A phenylalanine on a strand, beside a helical surface of mixed greasy and polar side chains, marks this site on a bacterial type II toxin-antitoxin system RelE/ParE family toxin. The binder is a nanobody. Every structure and change in binding described here is computed, not measured.

The target sequence: MPKLEFTNAALRDYKKLASAMIDRINRSIDGLETNPLPPGHRKFTAEETLYRVRVGDYRIIYDYHDGSDTLTVTRIRHRREVYR

The starting nanobody: QVQLVESGGGSVQAGGSLRLSCAASGSTSRIKAIGWFRQAPGKEREGVAALLIIFEKTYYADSVKGRFTVSLDNAKNTVYLQMNSLKPEDTALYYCAAALSFYFTWDKPGDYNYWGQGTQVTVSA

Predicted structure:
């Protein structure tokens, strides 16, 4: 199981989450600790270590290298902001 | 494996203050939240306050809002409960508990994986 880390940007994104989304985001983050590459994950860019998972209208964007003991959540963004 | 040890309990007059400590040891990197619970004789254990550590999100029972504050000292792996303006009805055995999930109901004892032994707080009129 990787150690979960969060960038300052991800922590700021978390504070902006709608109250209704907090429980769902927390559940998804718990899931990434257990399985860093869950069903429905996608590579975010051409970079091989940057991934995303979908939670409603939000995306959790994270950096993970196979065999690493660290998973770093870099952003938690609304889907309309992800491709900017 | 996680161990939790409470300290800082004692007797105080109404209106006084106490600071409880919850020191964690063992596999502390797995702890996502610390909750404070209390139980008075003949009553059910109730949630008092909690801290979701990484996100610095705090929770308080309505009965303690504005009087109690939870905080963290990362260097010491210790969570504090600062209790101000204490009332006789705050008299109870206080427990800290650790949750290993980000998803939890903050005042539900069953969502916590590890528990301390408790520290007594007594508030006299």
């Amino acid at each position: 199981m990787p150690k979960l880390e969060f960038t300052n940007a991800a922590l700021r994104d978390y504070k902006k989450l709608a109250s209704a989304m907090i429980d769902r985001i927390n559940r998804s983050i718990d899931g990434l600790e257990t399985n860093p590459l869950p069903p429905g994950h996608r590579k975010f860019t051409a970079e091989e270590t940057l991934y995303r998972v979908r939670v409603g209208d939000y995306r959790i964007i994270y950096d993970y290298h196979d065999g690493s003991d660290t998973l770093t959540v870099t952003r938690i963004r609304h889907r309309r902001e992800v491709y900017r | 494996q996680v161990q939790l040890v409470e300290s800082g309990g004692g007797s105080v007059q109404a209106g006084g203050s106490l600071r409880l400590s919850c020191a964690a040891s063992g596999s502390t990197s797995r702890i996502k939240a610390i909750g404070w619970f209390r139980q008075a004789p003949g009553k059910e254990r109730e949630g008092v306050a909690a801290l979701l550590i990484i996100f610095e999100k705090t929770y308080y029972a309505d009965s303690v809002k504005g009087r109690f504050t939870v905080s963290l000292d990362n260097a010491k792996n210790t969570v504090y409960l600062q209790m101000n303006s204490l009332k006789p009805e705050d008299t109870a055995l206080y427990y800290c508990a650790a949750a290993l999930s980000f998803y939890f109901t903050w005042d539900k004892p069953g969502d916590y994986n590890y528990w301390g032994q408790g520290t007594q707080v007594t508030v006299s009129a």

Numbering runs sequentially along each chain, not by an antibody scheme. Each design mutates the parent, the best nanobody so far.

The binder's CDR2 loop rests Ile54 on target Phe6, and Phe55 on target Phe6, Leu11 and Tyr14. Does mutating isoleucine 54 to lysine and phenylalanine 55 to leucine improve the fit? No, predicted binding worsens sharply. No reliable pose emerges; added charge and a lost ring may both suit this greasy patch poorly.

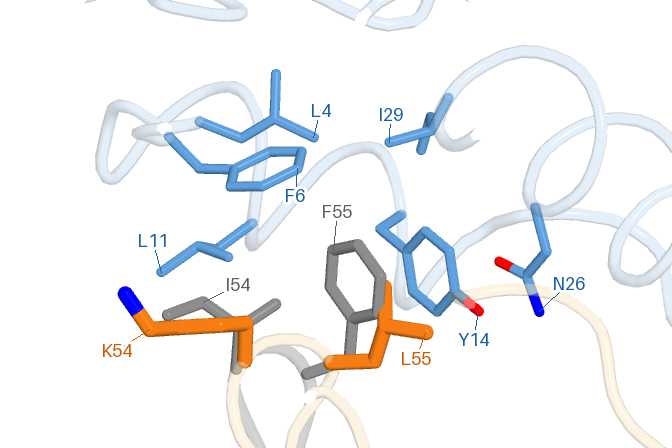
Isoleucine 54 to lysine and phenylalanine 55 to leucine, overlaid on the parent's pose near Phe6, Leu11 and Tyr14, with old side chains gray, new ones orange and target residues blue. Only one of the repeated predictions is pictured each time, with dashes for its possible hydrogen bonds; the text goes by what most predictions agree on, which may be fewer bonds.

Would phenylalanine 55 to tyrosine, on that same patch, compromise the binder's hold? Yes, severely, by prediction. The binder has no dependable placement, perhaps because the added hydroxyl is hard to bury.

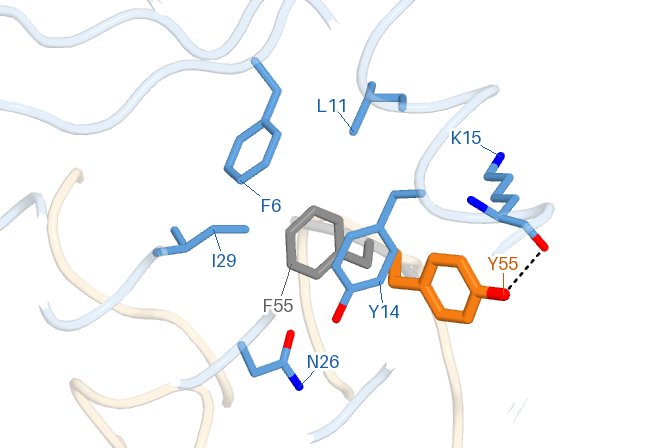
Phenylalanine 55 to tyrosine, near target Phe6, Leu11 and Tyr14.

Binder Leu52 grazes target Tyr14 and Asn26, while Phe102 in CDR3 lies against target Leu4, Phe6, Asn26, Ile29 and Asp30. Is binding better after leucine 52 to tryptophan and phenylalanine 102 to histidine? No, it is predicted to be far worse. The pose is uncertain, and either crowding at 52 or polarity at 102 could be responsible.

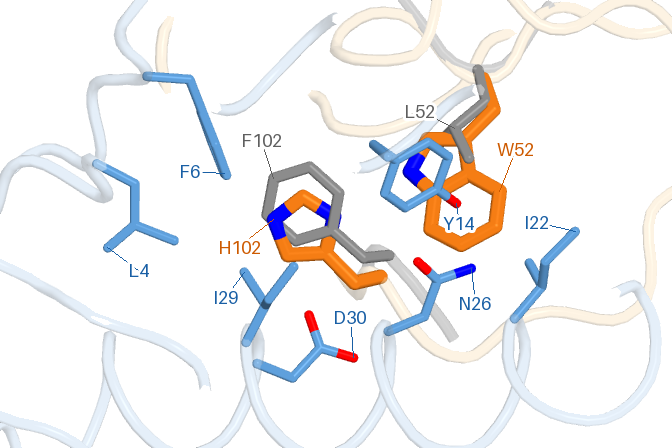
Leucine 52 to tryptophan and phenylalanine 102 to histidine, overlaid on the parent's pose near target Phe6, Tyr14 and Asn26.

Binder Leu100 only brushes target Glu33. Does a design with leucine 52 to histidine and leucine 100 to asparagine outperform the parent? No, they are predicted to perform about alike, and the parent stays. His52 has no lasting contact and Asn100 still brushes Glu33, suggesting peripheral positions. Binder Arg30 newly reaches target Met1 and Pro2, without evident benefit.

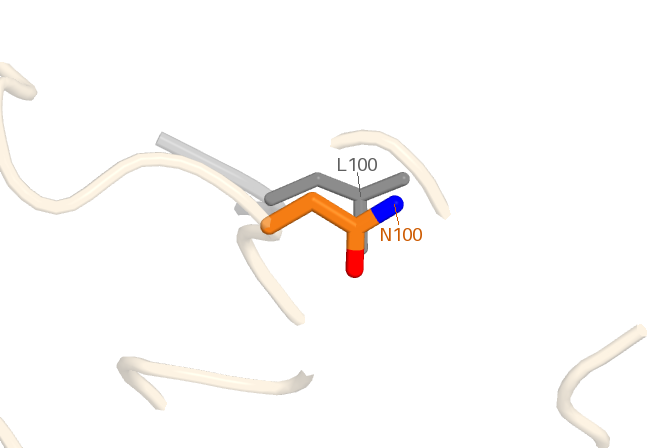
Leucine 100 to asparagine, with no target residue near enough to draw.

Binder Lys57 has no steady partner. Would lysine 57 to asparagine be expected to raise or lower binding? Lower it. Asn57 skims target Tyr14, which explains little; lost length or positive charge may matter.

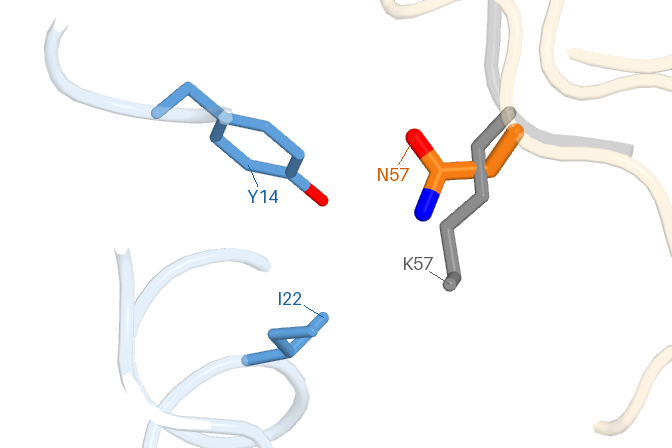
Lysine 57 to asparagine, near target Tyr14 and Ile22.

Does mutating that unengaged lysine 57 to arginine improve the fit? Yes, predicted binding improves, and this becomes the parent. Arg57 lies against target Tyr14 and Ile22, and binder Phe55 now reaches target Ile29. Arginine keeps the charge, and its flat guanidinium group probably offers more packing surface.

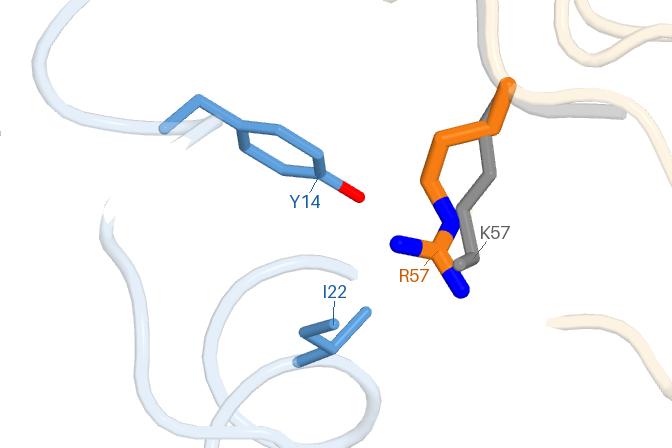
Lysine 57 to arginine, near target Tyr14 and Ile22.

Would phenylalanine 55 to serine, replacing the ring on target Phe6, Leu11, Tyr14 and Ile29, compromise the hold? Yes, the modelled hold weakens greatly. No convincing pose remains, plausibly because a small polar residue cannot cover the patch.

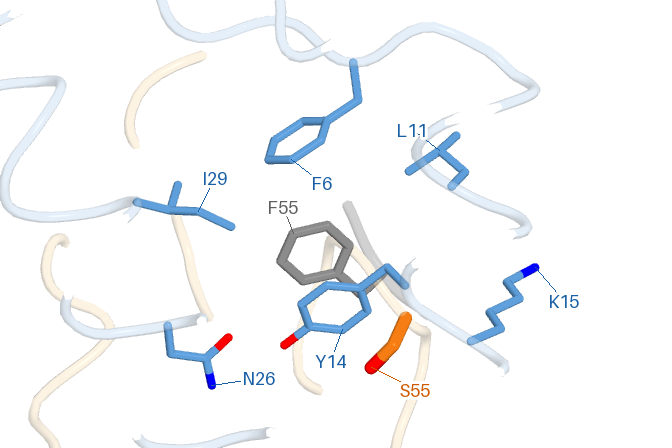
Phenylalanine 55 to serine, near target Phe6, Leu11, Tyr14 and Ile29.

Binder Tyr103 lies across target Asp23, Asn26 and Arg27, its backbone hydrogen-bonded to Asp30. Is binding better after tyrosine 103 to isoleucine? No, it is computed to be much worse. Of those partners only Arg27 remains, and new contacts elsewhere do not compensate. A branched side chain seems ill shaped for this polar surface.

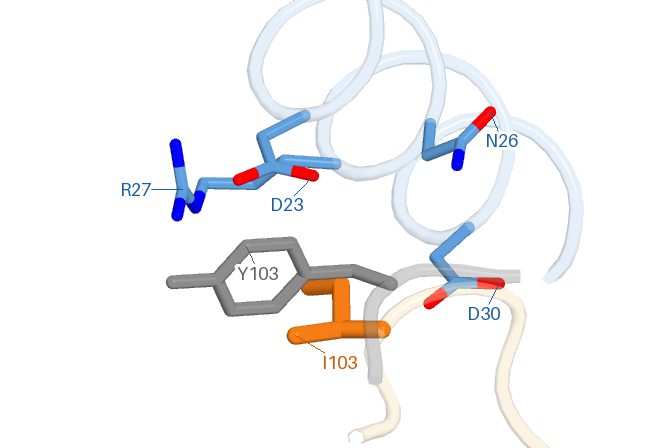
Tyrosine 103 to isoleucine, near target Asp23, Asn26, Arg27 and Asp30.

Binder Ser101 grazes target Asp30, while Phe55 covers the greasy patch. Does phenylalanine 55 to glycine with serine 101 to arginine outperform the parent? No, it is predicted to fall far short. Arg101 settles against Asp30, but Gly55 scarcely reaches target Tyr14 and Lys15. The missing ring is the likelier cause, though the pair does not isolate it.

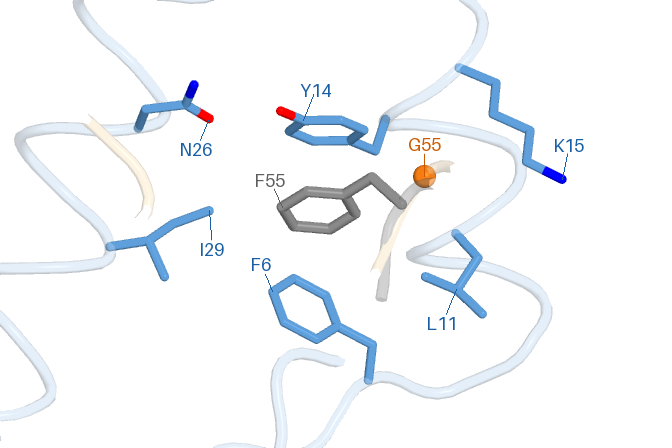
Phenylalanine 55 to glycine, near target Phe6, Tyr14 and Lys15.

Binder Ile54 touches target Phe6, and Leu100 skims target Glu33. Would isoleucine 54 to valine with leucine 100 to phenylalanine be expected to raise or lower binding? Raise it, and both mutations carry forward. Val54 keeps Phe6, while Phe100 brushes target Asp30 and Glu33. These small contact changes do not explain the gain.

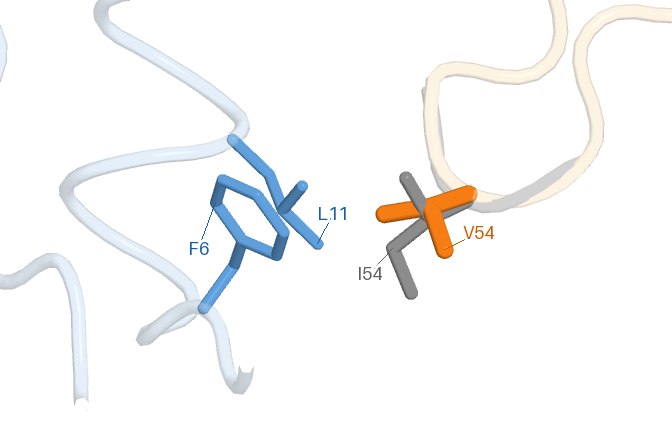
Isoleucine 54 to valine, near target Phe6 and Leu11.

Binder Phe102 bridges the target's strand and helix, with Tyr103 alongside on the helix. Does phenylalanine 102 to methionine with tyrosine 103 to tryptophan improve the fit? No, predicted binding drops steeply. Met102 loses target Leu4, Phe6 and the backbone hydrogen bond to Asn26, while Trp103 keeps only target Arg27. The loop apparently seats less well.

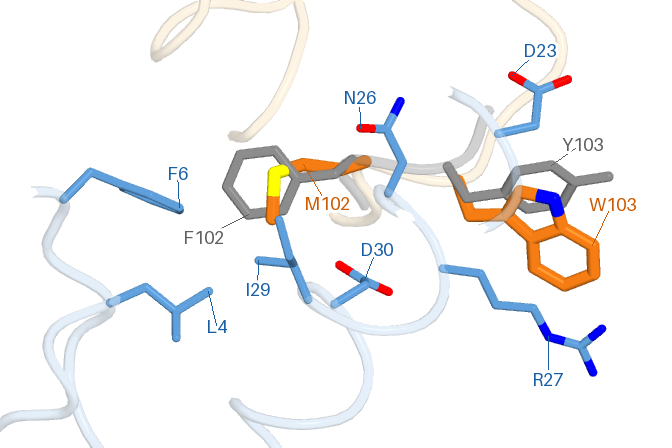
Phenylalanine 102 to methionine and tyrosine 103 to tryptophan, near target Phe6, Asn26 and Arg27.

Binder Arg57 meets target Tyr14 and Ile22; its neighbour Thr58 has no steady partner. Would arginine 57 to histidine with threonine 58 to glutamate compromise the hold? Yes, a large loss is predicted. His57 keeps only Ile22, and Glu58 stays unengaged. Shorter reach or the shift toward negative charge may be responsible.

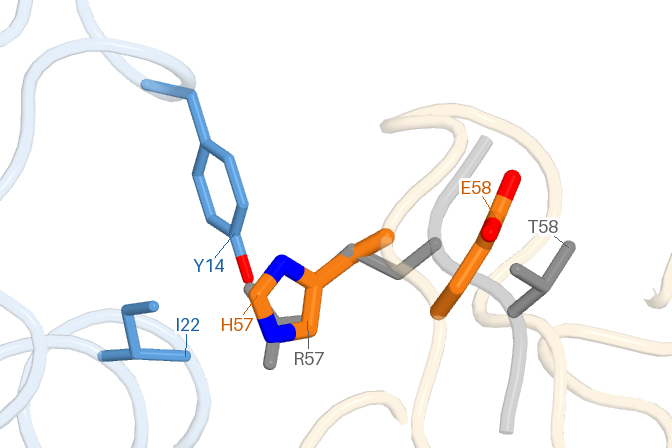
Arginine 57 to histidine and threonine 58 to glutamate, with target Tyr14 and Ile22.

Binder Val54 and Phe55 share target Phe6. Is binding better after valine 54 to isoleucine and phenylalanine 55 to leucine? No, it is modelled as far worse. Leu55 retains target Phe6 and Tyr14 but misses Leu11 and Ile29, and binder Arg57 leaves Tyr14. Hydrophobicity alone may not replace the ring's breadth.

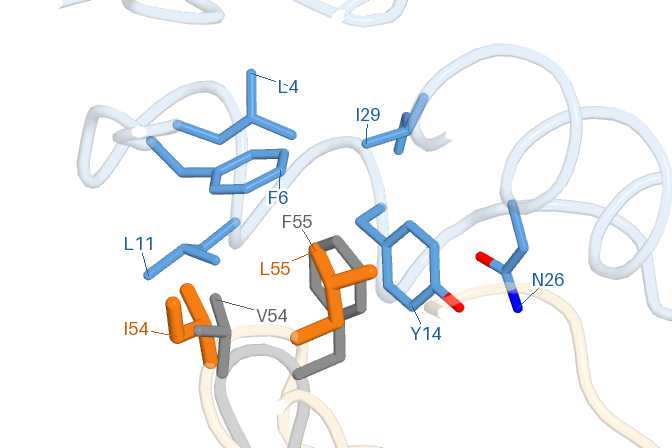
Valine 54 to isoleucine and phenylalanine 55 to leucine, near target Phe6, Leu11 and Tyr14.

Does phenylalanine 55 to leucine with tyrosine 103 to alanine, removing rings from both the greasy patch and the polar helix face, outperform the parent? No, it is predicted to underperform. Leu55 again holds only target Phe6 and Tyr14. Ala103 loses target Asp23 but keeps Asn26, Arg27 and the backbone bond to Asp30. Why this loss is milder than the previous one is unclear.

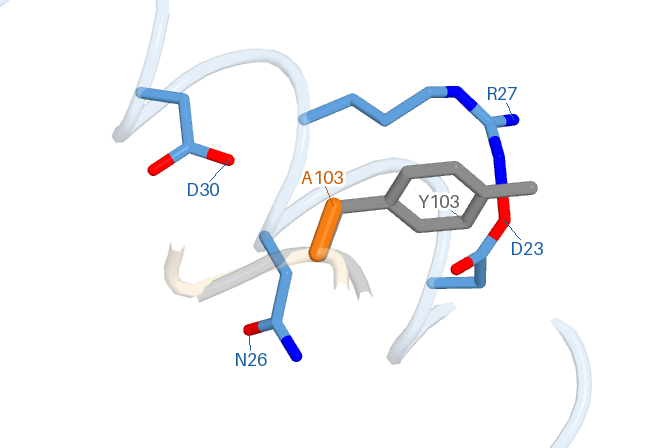
Tyrosine 103 to alanine, near target Asp23, Asn26, Arg27 and Asp30.

Binder Arg57 leans on target Tyr14 and Ile22, while Phe100 skims target Asp30 and Glu33. Would arginine 57 to tryptophan with phenylalanine 100 to leucine be expected to raise or lower binding? Lower it, by a lot. No trustworthy pose emerges. A bulky, uncharged ring may suit 57 poorly, though the reversion at 100 could contribute.

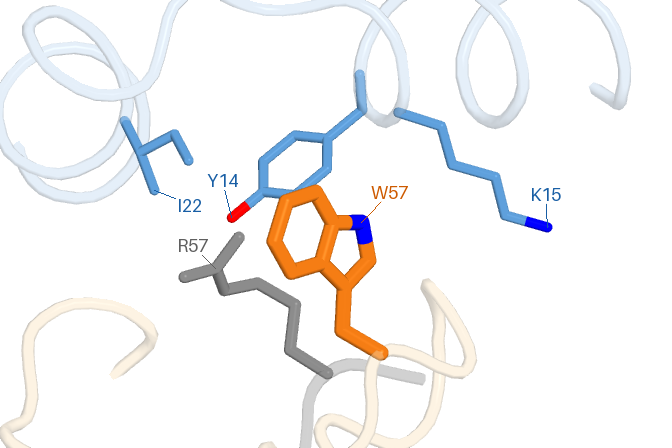
Arginine 57 to tryptophan, near target Tyr14, Lys15 and Ile22.

Does serine 101 to glycine, at a light contact with target Asp30, improve the fit? No, predicted binding is essentially unchanged, so serine stays. Gly101 grazes Asp30 too, suggesting that the hydroxyl adds little.

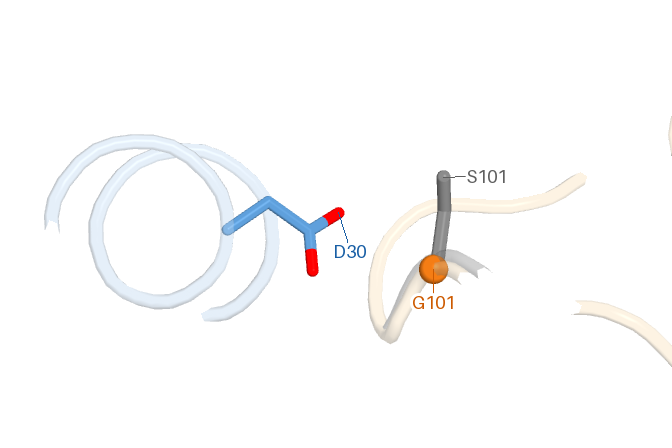
Serine 101 to glycine, near target Asp30.

Would arginine 57 to aspartate, at the contact with target Tyr14 and Ile22, compromise the hold? Yes, the computed hold is far weaker. The placement becomes uncertain. A short, acidic side chain gives up both reach and positive charge, which the other substitutions here also suggest are useful.

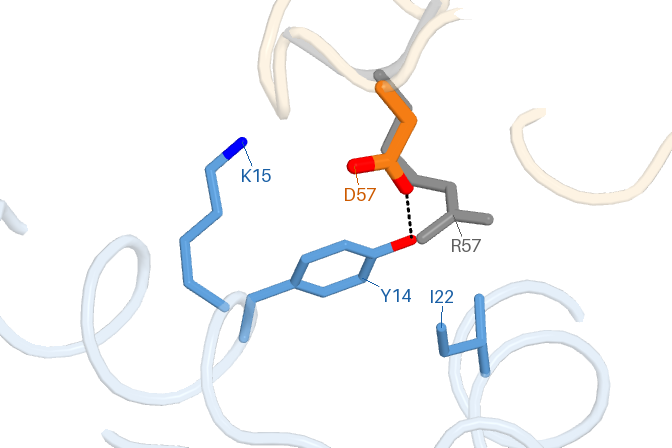
Arginine 57 to aspartate, near target Tyr14, Lys15 and Ile22.

Binder Ser101 hardly meets target Asp30, and binder Trp106 has no lasting target contact. Does serine 101 to arginine with tryptophan 106 to phenylalanine outperform the parent? Yes, it is predicted to, and both mutations are kept. Arg101 presses against Asp30, Phe106 stays unengaged, and binder Arg57 loses target Tyr14. Positive charge beside the aspartate plausibly helps, but an indirect effect from 106 remains possible.

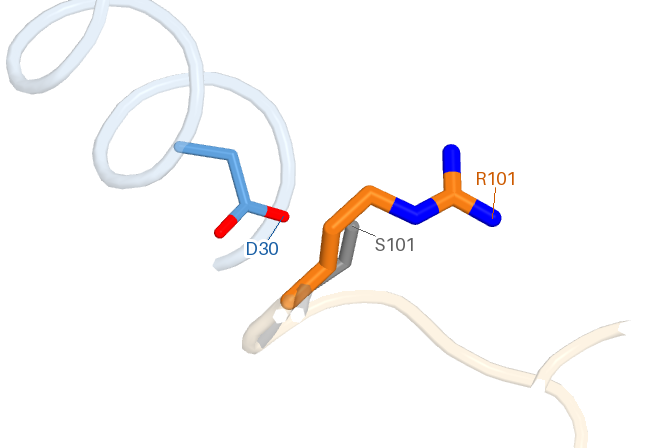
Serine 101 to arginine, near target Asp30.

Binder Phe102 still spans strand and helix, and Tyr103 covers target Asp23, Asn26 and Arg27. Would phenylalanine 102 to leucine with tyrosine 103 to tryptophan be expected to raise or lower binding? Lower it. Trp103 keeps tyrosine's contacts and the backbone bonds survive, but Leu102 misses target Leu4 and Phe6, and binder Phe55 loses target Ile29. Thinner hydrophobic packing is the likely cost.

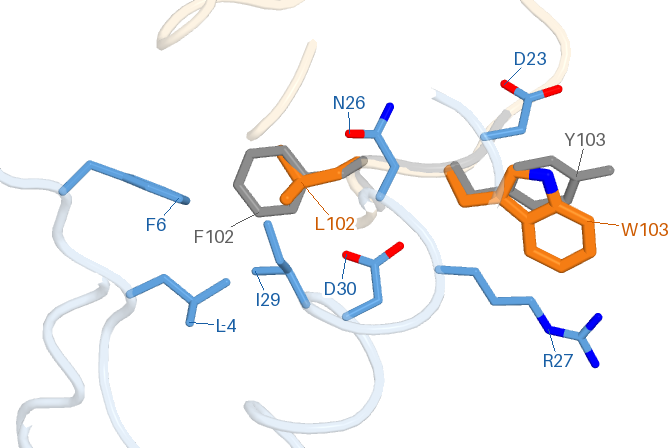
Phenylalanine 102 to leucine and tyrosine 103 to tryptophan, near target Leu4, Phe6, Asn26 and Arg27.

The best design overall carries Val54, Arg57, Phe100, Arg101 and Phe106, and is predicted to bind far better than the starting nanobody. Its confidently modelled interface includes salt bridges from binder Lys32 to target Glu33 and from binder Glu56 to target Lys15.

Its sequence: QVQLVESGGGSVQAGGSLRLSCAASGSTSRIKAIGWFRQAPGKEREGVAALLIVFERTYYADSVKGRFTVSLDNAKNTVYLQMNSLKPEDTALYYCAAAFRFYFTFDKPGDYNYWGQGTQVTVSA

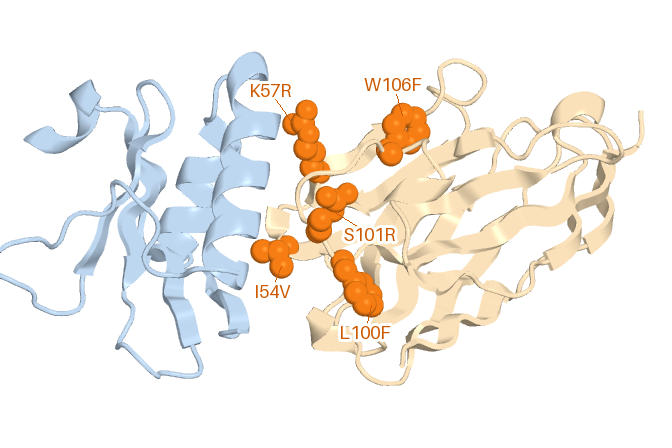
The final complex, with the target pale blue, the binder pale orange and side chains that differ from the start as orange spheres.

Against this target, the predictions favor phenylalanines at binder positions 55 and 102. The first covers target Phe6, Leu11, Tyr14 and Ile29; the second reaches target Leu4 and Phe6 while its backbone bonds to Asn26 and Asp30. They also favor tyrosine at 103, along the polar helix face, and a long, positive side chain at 57, preferably arginine. Binder Val54 with Phe100, and Arg101 with Phe106, are favored as pairs, with individual contributions unresolved.

The changes to avoid are smaller or more polar side chains at 55 and 102, even tyrosine at 55, along with isoleucine at 103 and neutral or acidic residues at 57. Edge positions such as 100 and 101 appear to leave the most room for variation.